# Nanobody variants against a Bacteroidota UPF0102 protein

The surface covered by this nanobody consisted mainly of beta strands and neighbouring loops, with a helix at its border. It belongs to the UPF0102 protein SAMN04487894_10147 from Bacteroidota. All structures and binding effects described here were computed, and none was measured in a laboratory.

Target sequence: MGTHNQLGKQGEQLAAAYLAQEHYTILFRNWRYSHYEIDIIATKSNKLHFVEVKTRSSNRSGYPEESVTKRKFRYLQQAADEFLCQYPGHYRIQYDILSITIEAGRPPEYFLIEDVFL

Starting binder, a 120-residue VHH: QVQLVESGGGLVQAGGSLRLSCAASGSTSGLWAMGWYRQAPGKQRELVAAIFSGGGPSYGDFVKGRFTISRGNAKNTVYLQMNSLSVEDTAVYYCAAPILAPNGDFNEYWGQGTQVTVSS

In the starting model, binder W32 in CDR1 and F52 in CDR2 rested on a largely hydrophobic patch that included target L27, F28 and Y87. CDR3 reached across target T43, N46, Y91 and R92. The framework also took part, with binder Y37 and W110 against target T25 and binder D61 paired with target R29. Each trial made one mutation in the running best and was compared with it.

Trial 1. Consider F106Y in CDR3, which was predicted to hurt binding severely. Binder F106 had packed against target T43, K47, L48 and Y91, with a backbone hydrogen bond to target N46. The tyrosine variant could not be placed reliably on the target, so its contacts are unknown. Tyrosine adds only a hydroxyl, which suggests that the site lacked either room or a partner for that group.

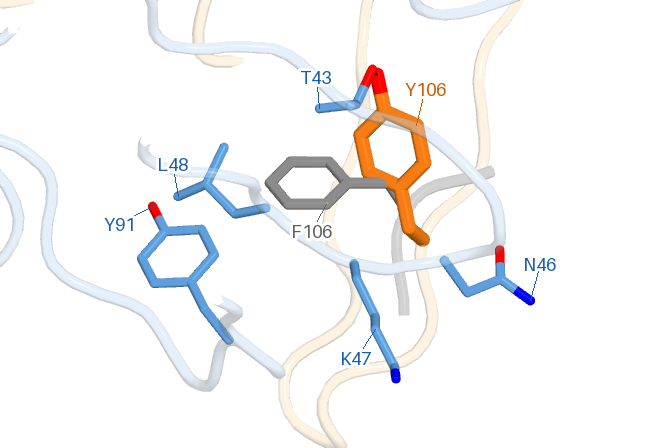
F106Y beside target T43, N46, K47, L48 and Y91, with the old side chain gray, the new one orange and target residues blue. Each close-up shows one of several predicted models, with close polar atoms joined by dashes; the text follows the consensus of the predictions, so the two can differ.

Trial 2. According to the prediction, F106L made the binder better at holding the target. Leucine kept the packing against target T43 and L48 and the backbone bond to N46, while giving up K47 and Y91. Taken with the tyrosine result, this suggests that a compact nonpolar side chain fitted more comfortably than a ring, despite touching less of the target. F106L was carried forward.

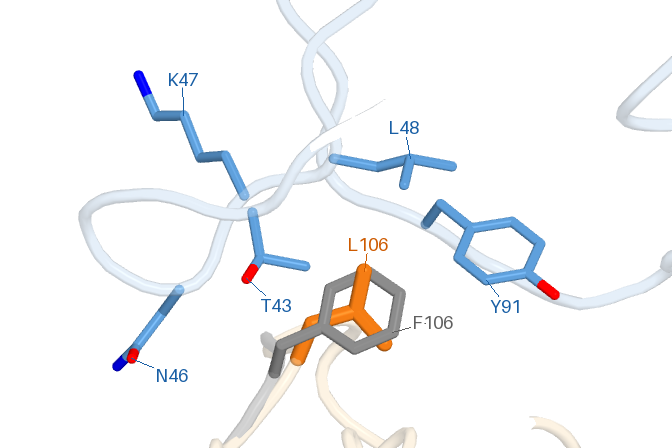
F106L beside target T43, N46, K47, L48 and Y91.

Trial 3. For the F52Y variant, in CDR2, the predicted affinity declined sharply. Binder F52 had lain against target L27, F28 and Y87, whereas the variant had no dependable bound arrangement. Burying a hydroxyl without a hydrogen-bond partner is costly, and that may have been the difficulty on this hydrophobic patch. Phenylalanine stayed.

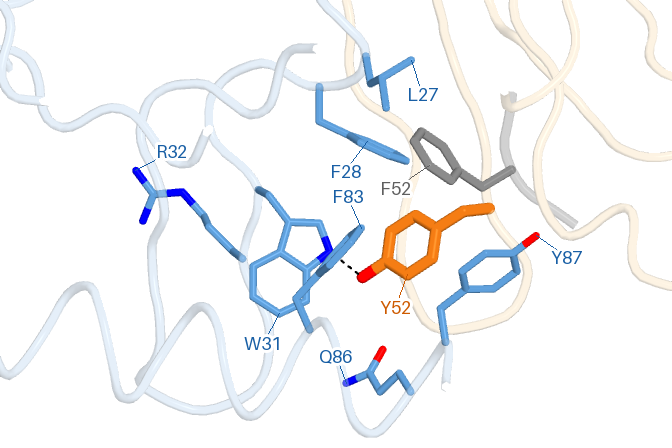
F52Y among target L27, F28, W31, R32, F83, Q86 and Y87.

Trial 4. When introduced into CDR2, P57T improved the modelled binding. Proline had made no lasting contact, and threonine only grazed target F28, so direct contacts explain little. Replacing proline restores a backbone NH and loosens the local geometry, which may have helped neighbouring binder residues settle against the target. P57T joined F106L in the running best.

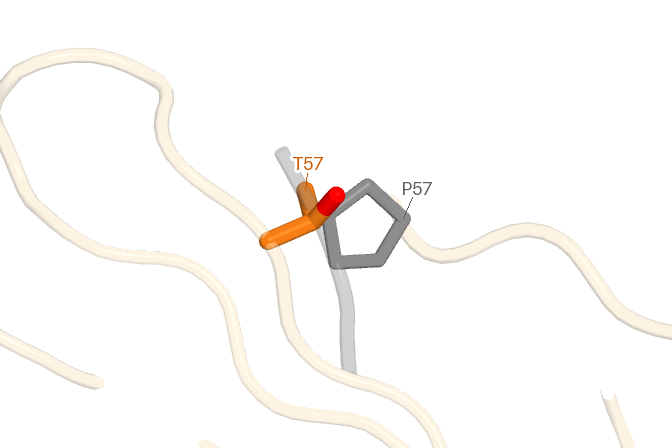
P57T, with no target residue near enough to be drawn.

Trial 5. Next came L100N in CDR3, which greatly weakened predicted binding. Binder L100 had packed against the target loop at G89, H90 and Y91, but asparagine held no stable contact. Elsewhere, binder S58 gained a hydrogen bond to the backbone of target L27. The loss of nonpolar packing probably outweighed that gain, and leucine was retained.

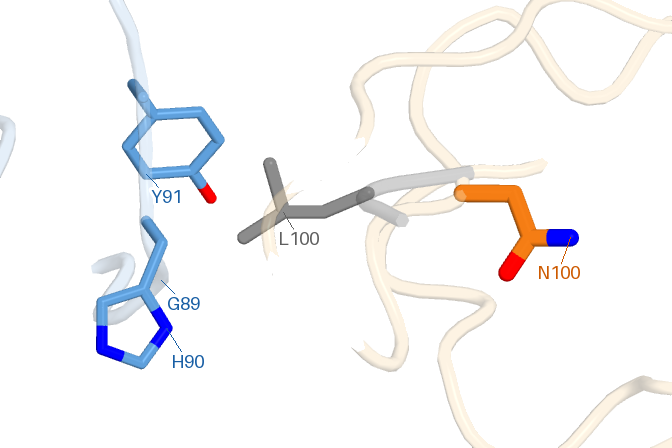
L100N beside target G89, H90 and Y91.

Trial 6. The prediction was that L100Y made the binder far worse at holding the target. Leucine's contacts with target G89, H90 and Y91 gave way to a complex too uncertain to interpret. Since a small amide and a large aromatic both fared badly, this position appeared to prefer a medium-sized aliphatic side chain. Leucine again stayed.

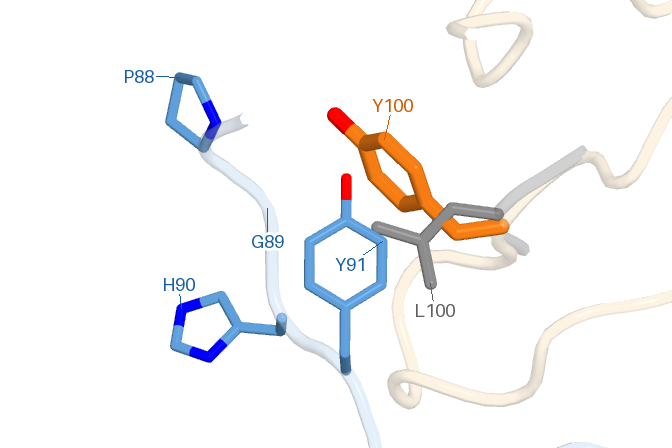
L100Y beside target P88, G89, H90 and Y91.

Trial 7. With D105P in CDR3, the computed affinity fell steeply. Binder D105 had rested against target N46 and formed a salt bridge with target R92, while the variant yielded no trustworthy placement. Proline removes the negative charge and also constrains the backbone, so either effect could have been responsible. The mutation was dropped.

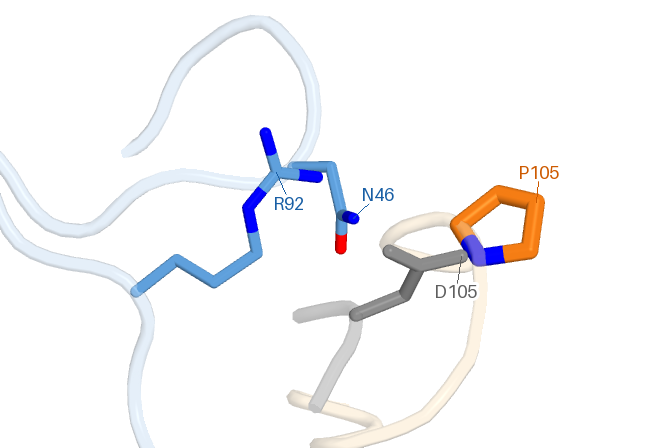
D105P beside target N46 and R92.

Trial 8. Placed in the same loop, G104Y strongly impaired predicted binding. In the running best, binder G104 had lightly brushed target N46, H90, Y91 and R92. With tyrosine, the binder's position on the target was unresolved. A bulky ring may not have fitted so close to the target, or the loop may have needed backbone angles that glycine adopts most easily. Glycine was kept.

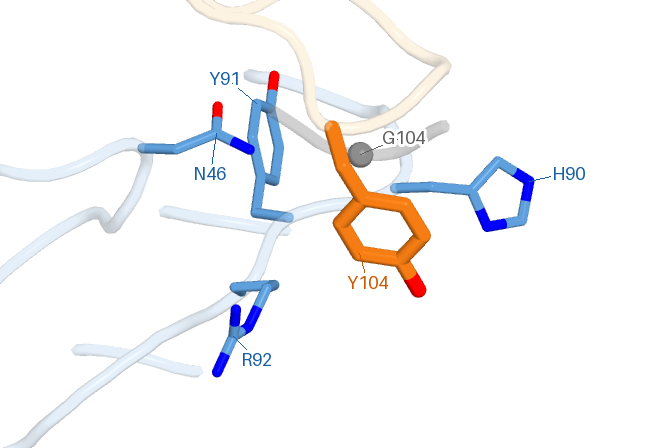
G104Y among target N46, H90, Y91 and R92.

Trial 9. Take Y59L in CDR2, which left predicted binding about the same. Binder Y59 had only skimmed target R29, and leucine made no persistent contact. The aromatic ring therefore seemed to contribute little to the interface. The running best remained P57T+F106L.

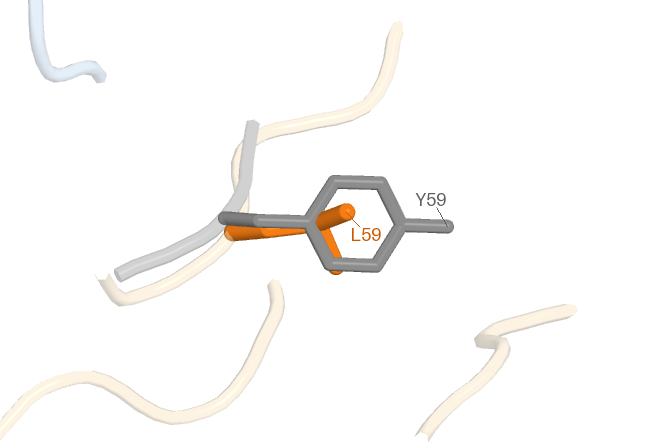
Y59L, with no target residue within drawing distance.

Trial 10. According to the model, E108D in CDR3 left the binder much less able to hold the target. Binder E108 had hydrogen-bonded to target T25 and T43 and packed against T25. No reliable complex emerged with aspartate. It has the same charge but is one methylene shorter, which suggests that the reach to those threonines mattered. Glutamate stayed.

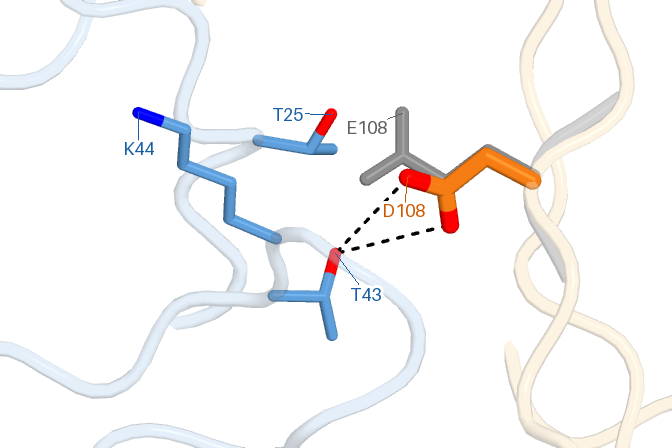
E108D beside target T25, T43 and K44.

Trial 11. For the N107K variant, in CDR3, the expected affinity declined. Both asparagine and lysine made only glancing contact with target N46. Elsewhere, binder S58 switched its hydrogen bond from the backbone of target R29 to that of L27, and binder L100 lost its packing against target H90. Lysine's length or charge may have disturbed the loop, but the local contacts do not explain the result. It was not kept.

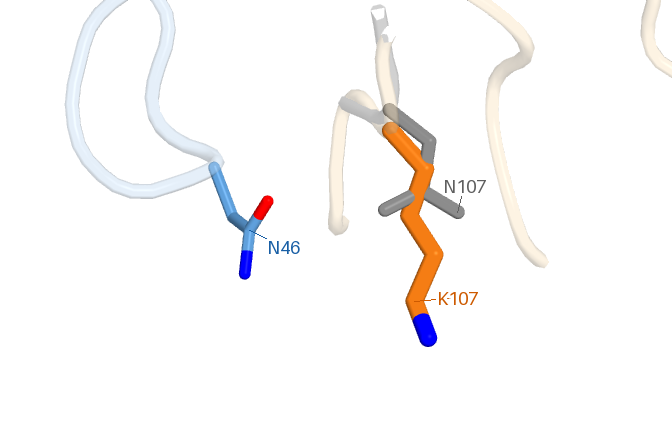
N107K beside target N46.

Trial 12. When introduced into CDR2, S58D severely impaired the computed binding. Binder S58 had packed against target F28 and hydrogen-bonded to the backbone of target R29, whereas the variant's binding mode was uncertain. Aspartate normally cannot donate a hydrogen bond as serine does, and its charge would probably sit poorly beside backbone carbonyls and a phenyl ring. Serine was retained.

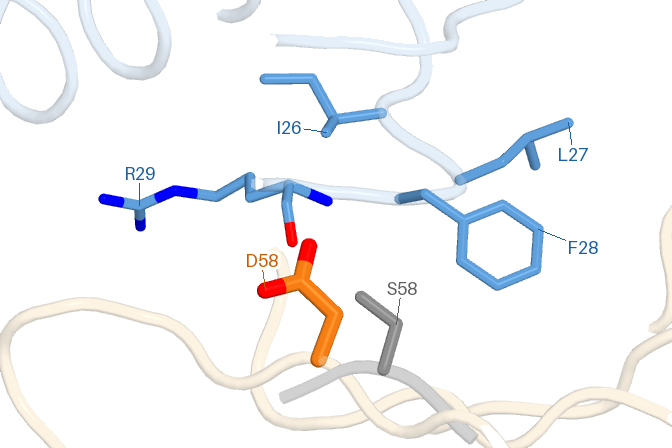
S58D beside target I26, L27, F28 and R29.

Trial 13. Consider P98M in CDR3, which was predicted to help binding greatly. Proline had packed against target L27, and methionine reached both L27 and T25. Binder W32 gained a hydrogen bond to target Y91 but lost its packing against Y87. Binder S58 moved its hydrogen bond from the backbone of target R29 to that of L27, and binder L100 lost its packing against target H90. The longer, flexible side chain plausibly filled space over the target strand, although releasing proline's backbone constraint could also have contributed. P98M was carried forward.

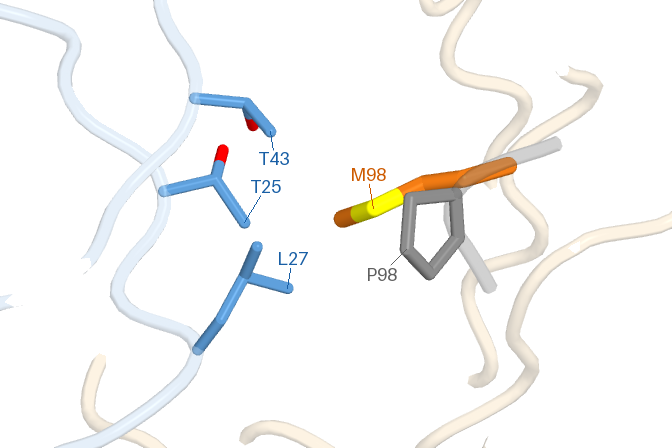
P98M beside target T25, L27 and T43.

Trial 14. In the prediction, T57V made the binder no better or worse at holding the target. Valine, like threonine, only grazed target F28, so the hydroxyl seemed dispensable. The earlier gain at this CDR2 position may have come from removing proline, or from the beta-branched shape that both replacements share. Threonine stayed.

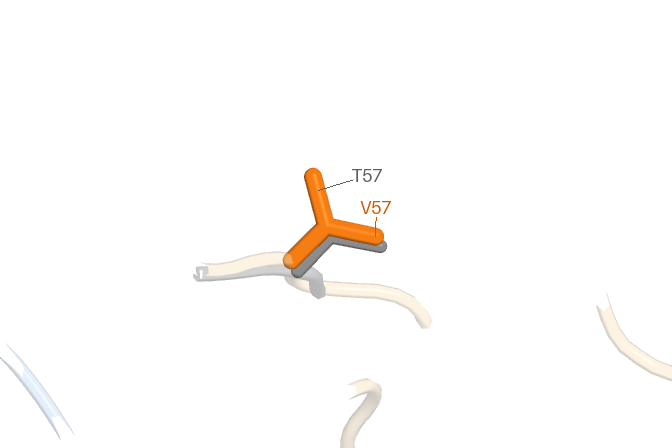
T57V, with no target residue close enough to appear.

Trial 15. For the P102L variant, the modelled affinity held about steady. Proline and leucine each made only marginal contact with target H90. This CDR3 position appeared to lie at the fringe of the interface, where neither proline's rigidity nor leucine's extra nonpolar surface offered a clear advantage. The running best was unchanged.

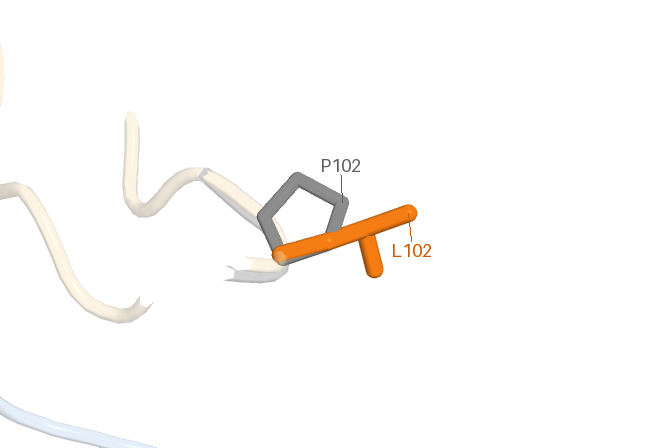
P102L, with no target residue near enough to be shown.

Trial 16. Introduced into CDR3, D105E had little effect on predicted binding. Glutamate preserved the contact with target N46 and the salt bridge to target R92, and added packing against R92. Alongside the proline result, this suggests that an acid of either length suited the position, although the charge itself was never tested in isolation. Aspartate was kept.

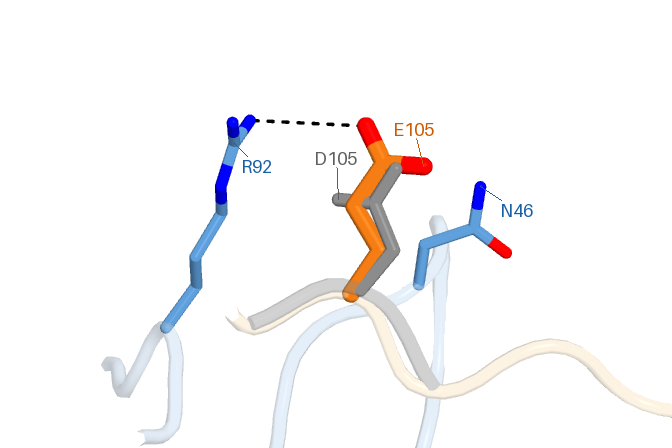
D105E beside target N46 and R92.

Trial 17. Take N107S in CDR3, which left the computed binding essentially unchanged. Serine brushed target N46 as asparagine had, and binder L100 lost its packing against target G89 without evident cost. Small, neutral polar residues thus seemed better tolerated here than lysine. Asparagine stayed.

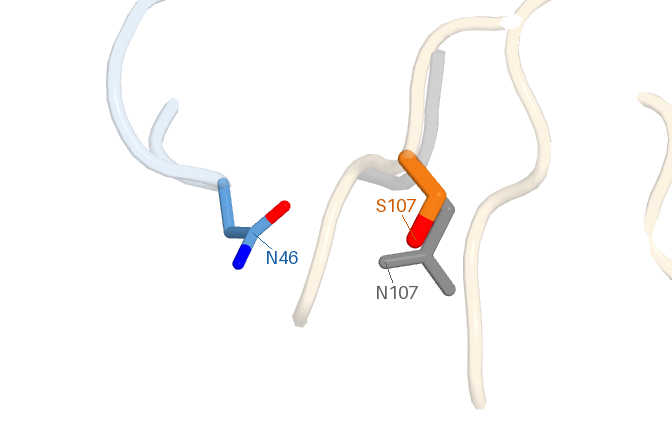
N107S beside target N46.

The best design overall was P57T+P98M+F106L, from trial 13. Its predicted binding was far better than that of the starting design, and its interface was modelled with confidence.

Final sequence: QVQLVESGGGLVQAGGSLRLSCAASGSTSGLWAMGWYRQAPGKQRELVAAIFSGGGTSYGDFVKGRFTISRGNAKNTVYLQMNSLSVEDTAVYYCAAMILAPNGDLNEYWGQGTQVTVSS

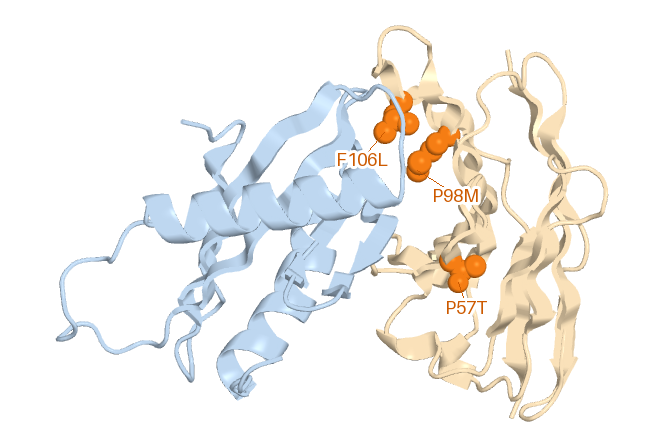
The whole final complex, with the target pale blue, the binder pale orange and the side chains changed by P57T+P98M+F106L as orange spheres.

The predictions favored a binder that covered the target's hydrophobic surface with closely fitting side chains. These were methionine at binder position 98 over target T25 and L27, phenylalanine at 52 against target L27, F28 and Y87, leucine at 100 against target G89 and Y91, and leucine at 106 against target T43 and L48. Among the polar contacts, they favored serine at 58 beside the target backbone, glutamate at 108 to reach target T25 and T43, and either aspartate or glutamate at 105 opposite target R92. Glycine was preferred at binder position 104, and threonine or valine at 57. Binder W32, Y37, Q44, D61 and W110 also formed part of the final interface but were never varied, while positions 59, 102 and 107 allowed some substitution.

The predictions argued against tyrosine at binder positions 52, 100, 104 and 106, and against proline at 57, 98 and 105. They also disfavored asparagine at 100, lysine at 107, and aspartate at 58 or 108. At closely fitted positions, even an added hydroxyl or a missing methylene carried a large predicted cost.